# Ranking antibody Fv variants against a bacterial SCP orthologue domain

The target is a bacterial SCP orthologue domain-containing protein.

Target sequence: MQGRTALAGWVGGDRERSTVATAVRYSLEELGLVAPGRSVEVRVPPYGAVQVIAGQVHRRGTPPNVVEMSADTWLALVVGELGWDEALSSGSVSASGGRSDLTPYLPLMRSPR

Starting Fv, numbered sequentially along each chain: VH: QVQLQESGPGLVKPSETLSLTCTVSGFSDYLYRLHWVRQAPGKGLEWLGVIVTDIYRYYNTPFTSRLTISVDTSKNQFSLKLSSVTAADTAVYYCARYDMTGDMHWGQGTLVTVSS VL: EIVLTQSPDFQSVTPKEKVTITCRASQSVEFFLHWYQQKPDQSPKLLIKHASISVSGIPSRFSGSGSGTDFTLTINSLEAEDAATYYCQQSYSQPWTFGQGTKLEIK

Co-folded model of the target and the binder:
Amino acid sequence: MQGRTALAGWVGGDRERSTVATAVRYSLEELGLVAPGRSVEVRVPPYGAVQVIAGQVHRRGTPPNVVEMSADTWLALVVGELGWDEALSSGSVSASGGRSDLTPYLPLMRSPR
Amino acid sequence: QVQLQESGPGLVKPSETLSLTCTVSGFSDYLYRLHWVRQAPGKGLEWLGVIVTDIYRYYNTPFTSRLTISVDTSKNQFSLKLSSVTAADTAVYYCARYDMTGDMHWGQGTLVTVSS
Amino acid sequence: EIVLTQSPDFQSVTPKEKVTITCRASQSVEFFLHWYQQKPDQSPKLLIKHASISVSGIPSRFSGSGSGTDFTLTINSLEAEDAATYYCQQSYSQPWTFGQGTKLEIK
């Protein structure tokens, strides 16, 4: 299943496990392309994680900032159905570290590549 | 700003095909998504289906054999066809879509009457 | 299919009073529950998205709460213009469904 197809399916209400998994992995990869770097790790268990955003990392290259959320929360942020500040204040996103704001990169809306 | 406008015949004969167009302006070019909803006179809202670009379509179960939703992305036009209509299909038909902030915008609605 | 049951079906209320409308889902919809207002001869208008998030341009007297299966729309200090029918709607799974509606009238 291709990433754009899975994301479209999820937007339309498809909640099958394979659709969700493909949509999450596709959108995390897109975030990595839009916001390259290793200062923030975005985790969406059990489907995946990505390191993003330029900035300082620990000496061993590990990100000092971690955010974690469910697939439903992540995909809602990706397509603009939910805002970053709304997700944080509602507890839908767990964030640690001093610099984990994804607002500049969400929603992941861009011209087709 | 998003604007939606439904258009099509207001009267359709039983057993024929109801055909509507929704023209959308201010639409994002990432995901063209649009929902069709109807409301029979004096009744509640009934979701008919969704199209997401020309990739994904889902039709509510009662309509899977009769409903076709399509899009012409070059014109930002969405179409609905409902075949084999009866008086039970008399309703106001709406198109609706999310904007980039997750707010839902609705068209004005168009009444379609199914009558001989 | 997820059934949404609203309560009450109808309420006649005095201006300035607090109004509470509930929506119960037949199974969890997490936070994917939305509230709409529809006035006679008008299109539905989104008031609250994702259970509790206000839509831009909506008066602050409207608020939402809940998650999972039990949701509430609250109108603090009702105004005459709030006479309308209110619907909850879930976007958690296909098919999307609406509650049966709650009609508010002004005494």

All structures and binding effects here are computed rather than measured, and may not hold up in an experiment.

## The heavy-chain loops and the target's first helix

The first candidate changes heavy Tyr30 to Gln and heavy Met100 to Ile. It ranks level with the starting design, which remains the parent, the design to beat and build on. Tyr30 rests against target Met109 and Arg110, which Gln only grazes. Ile gives up methionine's contact with target Pro107 and just brushes Gly80. Neither original contact appears essential at this stage.

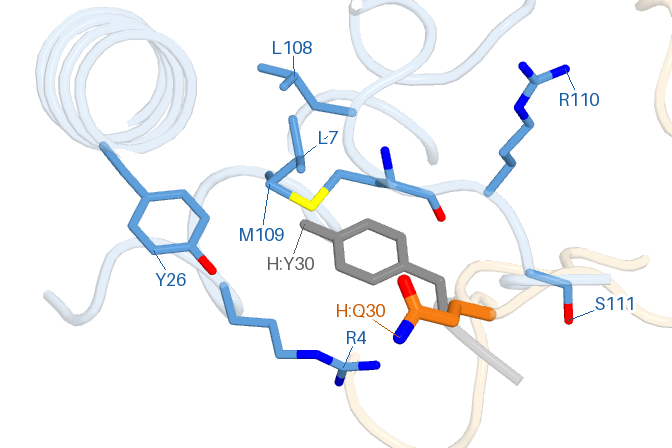
Heavy Tyr30 to Gln near target Met109 and Arg110, with the old side chain gray, the new one orange and target residues blue. These views use one predicted model apiece and draw its polar contacts as dashes; the text follows the consensus of the predictions, so the two can differ.

Changing heavy Tyr56 to Trp and light Phe32 to Thr gives a large predicted loss. In the parent, Tyr56 covers target Ala8, Gly9, Gly12 and Asp14, while Phe32 meets target Trp10 and Asp72. The candidate cannot be placed reliably. Trp may be too bulky, Thr may leave a gap, or both.

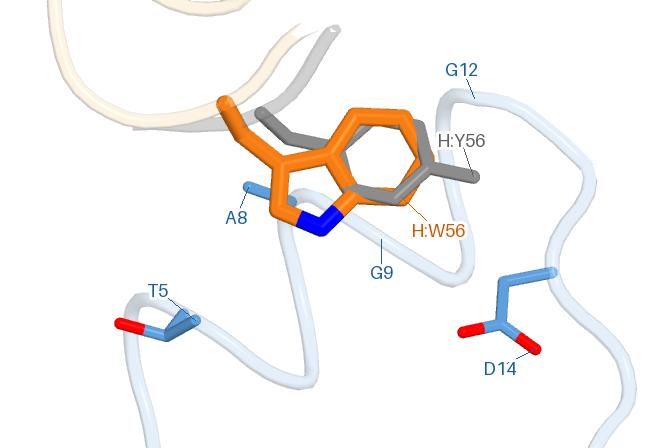
Heavy Tyr56 to Trp, overlaid on the parent's pose beside target Ala8, Gly9, Gly12 and Asp14.

Heavy Val52 to Thr, on its own, is predicted to be severely damaging. Valine sits against Ala8 and Val11 on the target helix, whereas the Thr variant finds no dependable binding mode. The two side chains are nearly the same shape, so the likely cost is burying a hydroxyl against a nonpolar surface.

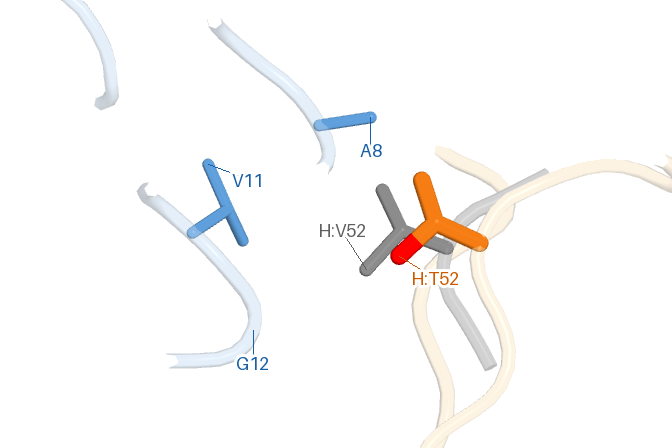
Heavy Val52 to Thr, overlaid on the parent's pose beside target Ala8, Val11 and Gly12.

Heavy Arg33 to Met with light Tyr92 to Gln is predicted to be tolerated, and the parent stays. Met keeps the contact with target Val11 but loses arginine's salt bridge to Glu81 and hydrogen bond to the Val79 backbone. Such polar contacts may barely repay the cost of shedding water. Light position 92 bonds to target Arg15 through its backbone, which Gln also does.

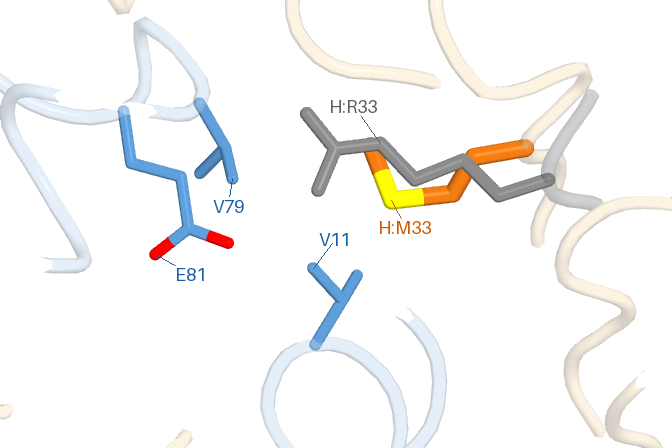
Heavy Arg33 to Met beside target Val11, Val79 and Glu81.

## Around target Gly12, Asp72 and Gly80

With light Glu30 to Asp and light Gln94 to Asn, the design ranks higher and becomes the parent. Asn still lies against target Gly13, but hydrogen-bonds to the Gly12 backbone in place of Gln's main-chain bond with Gly13. Asp30 leaves a negative charge near target Asp72, as Glu did. Heavy Tyr30 and Ile55 also pick up target Arg4. A better fit at the helix end is plausible, though neither change is tested alone.

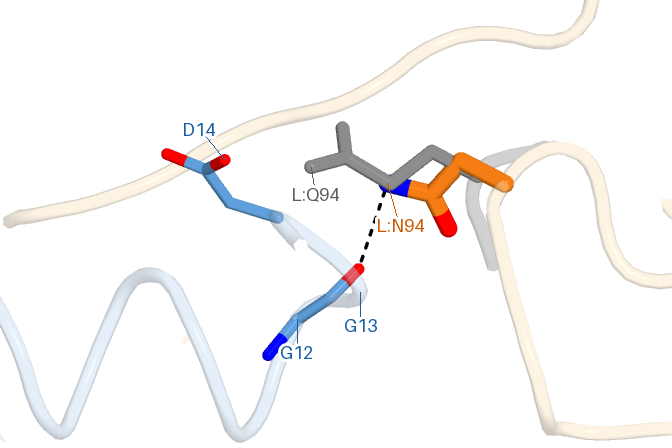
Light Gln94 to Asn beside target Gly12, Gly13 and Asp14.

Next come heavy Val52 to Leu and heavy Gly102 to Tyr, which together rank far lower. Leu still touches target Ala8 and Val11. Tyr trades glycine's main-chain bond with target Gly80 for a bond to the Val79 backbone and packing against Gly80 and Glu81. Meanwhile, heavy Tyr30 loses its bond to target Arg4 and its contact with Met109, and heavy Leu31 leaves target Leu7. Extra bulk at either site may push that loop away.

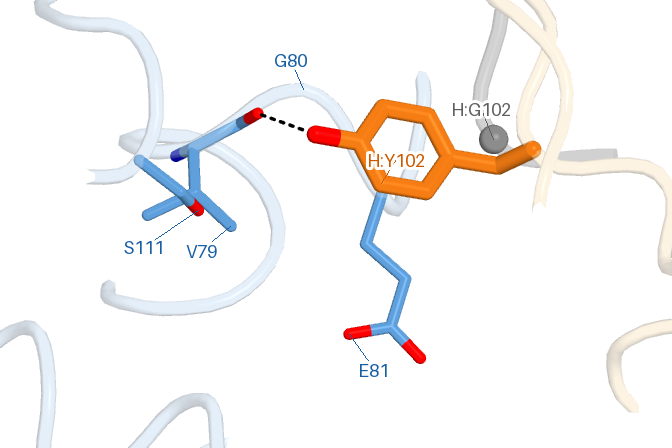
Heavy Gly102 to Tyr beside target Val79, Gly80 and Glu81.

## Near the target's two termini

Heavy Tyr30 to His plus heavy Ile55 to His brings a large predicted loss. The parent's Tyr30 lies against target Arg4 and Met109, and its Ile55 against target Arg4, Thr5 and Ala8. The more polar histidines may replace this packing poorly, but the modelled complex is too uncertain to show how.

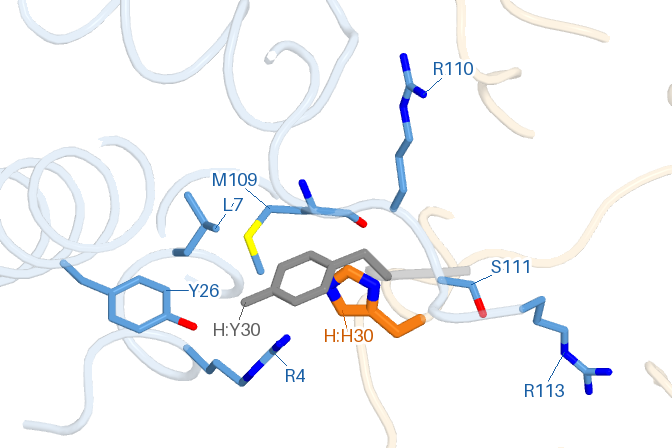
Heavy Tyr30 to His near target Arg4, Met109 and Arg110.

The candidate with heavy Asp29 to Gln and light Ile53 to Lys ranks lower. Heavy position 29 only skims the target's C-terminal tail in either form, and Lys contacts target Glu86 as Ile did. Heavy Tyr30 gains contact with the tail, but light His50 stops packing against target Glu81 and light Ser91 loses its backbone bond to target Arg15. These indirect losses may account for the drop.

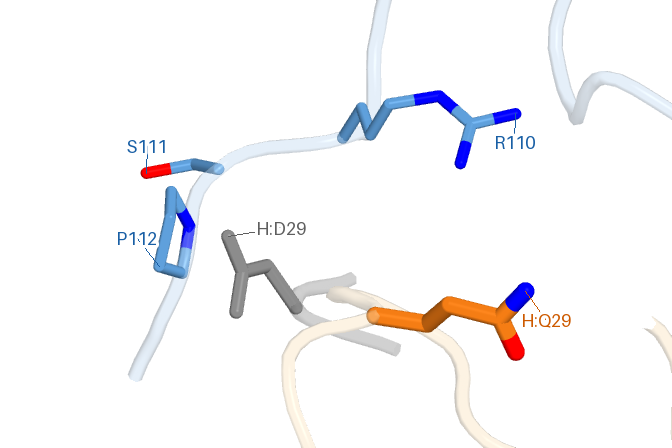
Heavy Asp29 to Gln near target Arg110, Ser111 and Pro112.

## The light-chain loops and heavy CDR2

Light Asp30 to Ser together with light Trp96 to Leu is predicted to be advantageous, and both changes carry forward. Ser hydrogen-bonds to target Asp72, where Asp had set one negative charge against another. Trp96 only grazed target Val11, and Leu makes no lasting contact. Light Phe31 also gains contact with target Asp72, and light His50 bonds to the target Glu81 backbone. Relief of repulsion is the simplest explanation, but Leu may contribute.

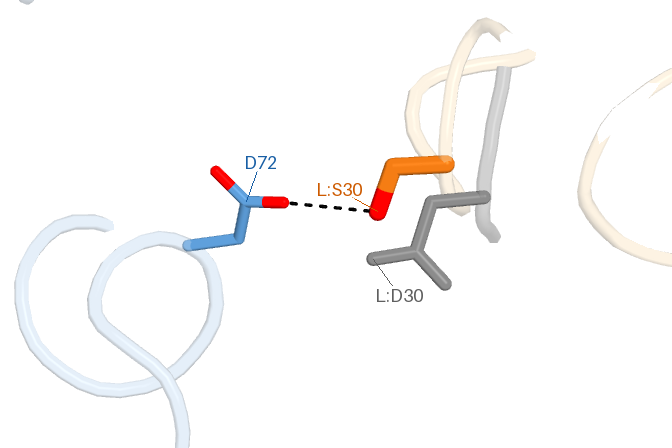
Light Asp30 to Ser beside target Asp72.

Heavy Thr53 to Asn and light Leu96 to Ile leave the ranking essentially unchanged and are not kept. Thr and Asn both scarcely reach target Arg4, and neither Leu nor Ile engages the target, which fits a neutral result.

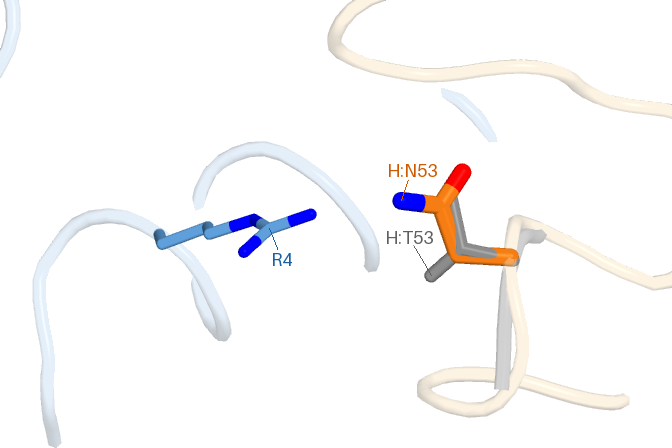
Heavy Thr53 to Asn near target Arg4.

Pairing heavy Tyr56 to Phe with heavy Asp99 to Glu gives a predicted loss. Phe covers the same target residues as Tyr, and neither acid at position 99 holds a target contact. A salt bridge even appears between light Lys49 and target Glu86. The contacts do not explain the result, though the missing hydroxyl is a suspect.

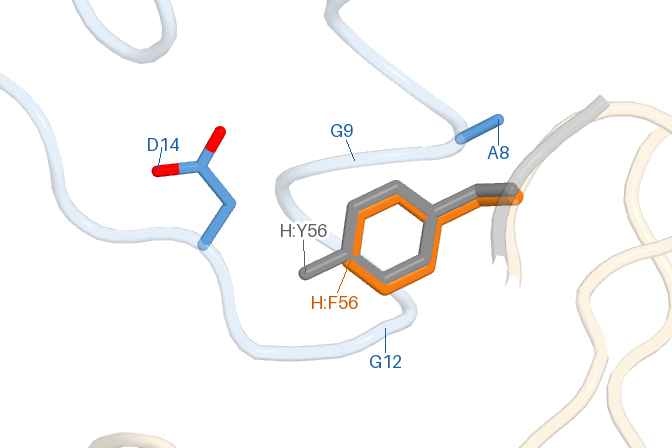
Heavy Tyr56 to Phe beside target Ala8, Gly9, Gly12 and Asp14.

Light Ser54 to Leu is predicted to be tolerated, with no gain to displace the parent. Neither residue has a stable target contact. Nearby, light Lys49 takes over from light His50 in bonding to the target Glu81 backbone and again pairs with Glu86. An extra modelled salt bridge need not improve a design.

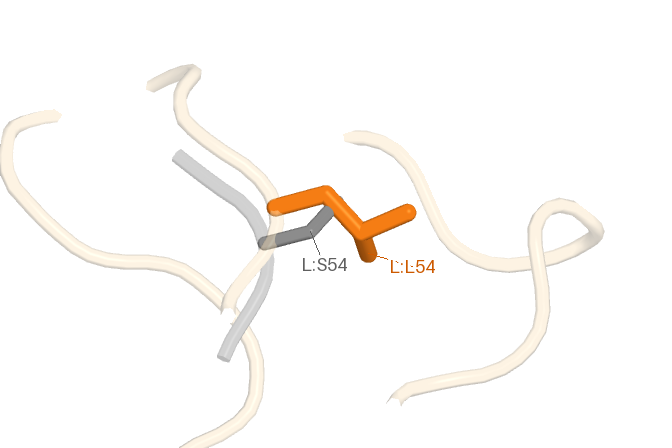
Light Ser54 to Leu, with no target residue close enough to show.

Changing heavy Tyr56 to Asn and light Phe31 to Asn is predicted to be highly damaging. It removes the ring lying along the target's first helix and the ring against target Asp72 and Thr73, and no trustworthy pose remains. Small polar amides probably cannot replace those broad surfaces, although the two effects cannot be separated.

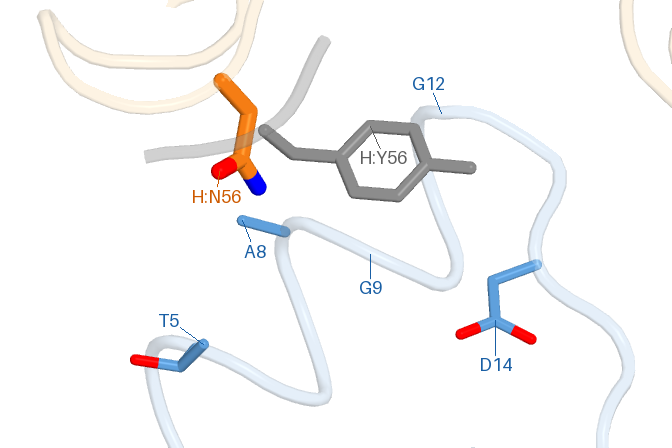
Heavy Tyr56 to Asn near target Ala8, Gly9, Gly12 and Asp14.

## Heavy CDR3 and the aromatic contacts

Heavy Tyr98 to Gln yields a predicted gain and gives the next parent. Neither side chain contacts the target steadily, so the effect is presumably indirect, perhaps through how the loop settles. Heavy Met100 now meets target Val79, light Phe31 reaches target Ala76, and light His50 gains a hydrogen bond to target Glu81. Heavy Arg33 gives up some contact with target Val11 and Glu81.

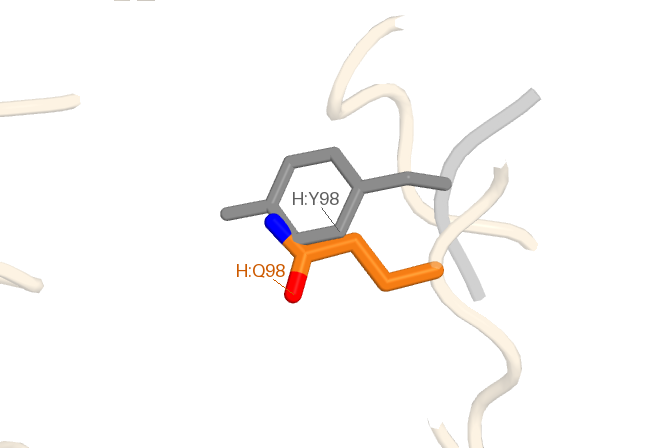
Heavy Tyr98 to Gln, with no target residue near enough to draw.

The combination of heavy Tyr30 to Phe and light Phe31 to Thr ranks lower. Phe30 preserves the packing with target Arg4, Met109 and Arg110 and adds a backbone bond to Arg4. Thr31 loses the ring's hold on target Asp72, Thr73 and Ala76, making the light-chain change the likelier cause.

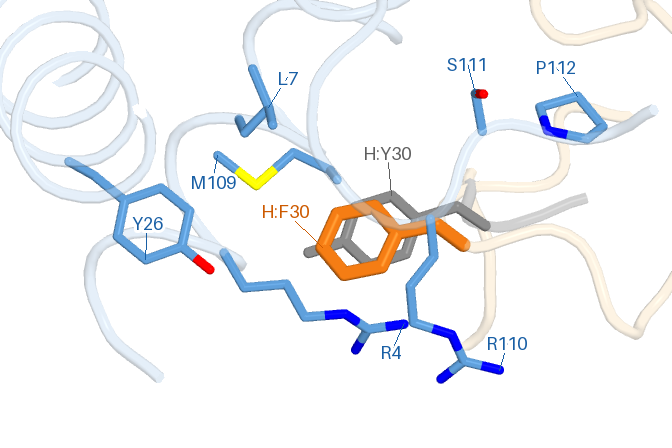
Heavy Tyr30 to Phe beside target Arg4, Met109 and Arg110.

Heavy Thr53 to Asn with heavy Tyr56 to Phe produces a predicted loss. Asn just brushes target Arg4 and Phe keeps tyrosine's packing partners, but light Ser30 loses its bond to target Asp72. Asn53 was tolerated in an earlier pairing, whereas both Phe56 candidates rank lower. That suggests the hydroxyl matters, although no modelled contact shows why.

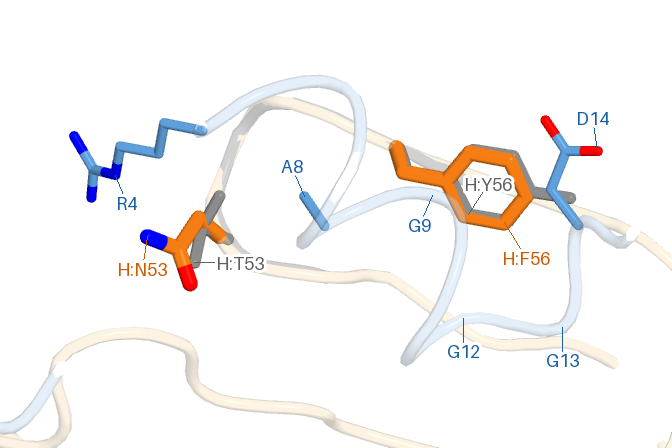
Heavy Tyr56 to Phe and Thr53 to Asn near target Arg4, Ala8, Gly9, Gly12 and Asp14.

## The whole interface

The best design is the candidate that introduces heavy Gln98, which also carries light Ser30, Asn94 and Leu96. It ranks far higher than the start, and its interface is predicted with confidence.

Final Fv: VH: QVQLQESGPGLVKPSETLSLTCTVSGFSDYLYRLHWVRQAPGKGLEWLGVIVTDIYRYYNTPFTSRLTISVDTSKNQFSLKLSSVTAADTAVYYCARQDMTGDMHWGQGTLVTVSS VL: EIVLTQSPDFQSVTPKEKVTITCRASQSVSFFLHWYQQKPDQSPKLLIKHASISVSGIPSRFSGSGSGTDFTLTINSLEAEDAATYYCQQSYSNPLTFGQGTKLEIK

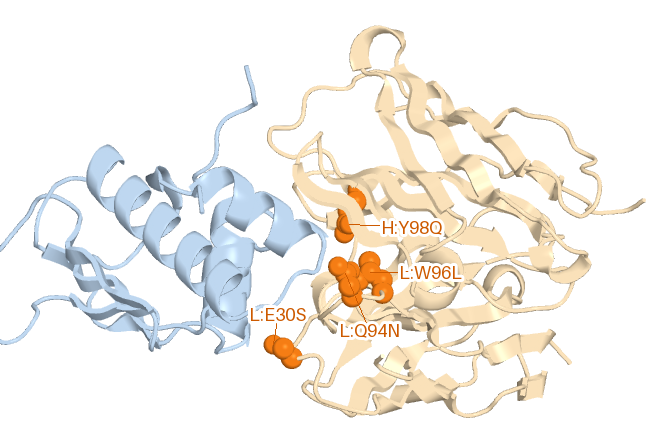
The final complex, with the target pale blue, the binder pale orange and side chains that differ from the start as orange spheres.

Along the target's first helix, the predictions favor close, largely nonpolar packing from heavy Val52, Ile55 and Tyr56. Val52 has the most direct support, since even Thr is poorly accepted there. They also favor aromatic rings at light 31 and 32, covering target Trp10 and the helix bearing Asp72, Thr73 and Ala76, though that evidence comes from paired changes.

Around this core, the preferred design puts a small neutral hydrogen-bonding residue at light 30 opposite target Asp72, and Asn at light 94 against the backbone of target Gly12 and Gly13. The backbones of light 91 and 92 hold target Arg15. Away from direct contact, Gln is favored over Tyr at heavy 98, while heavy 33 and 100 and light 54 accept the replacements tried.

The predictions argue against an acid facing target Asp72, polar replacements for the core packing residues, removal of the heavy Tyr56 hydroxyl, and enlarging heavy 52 and 102 together.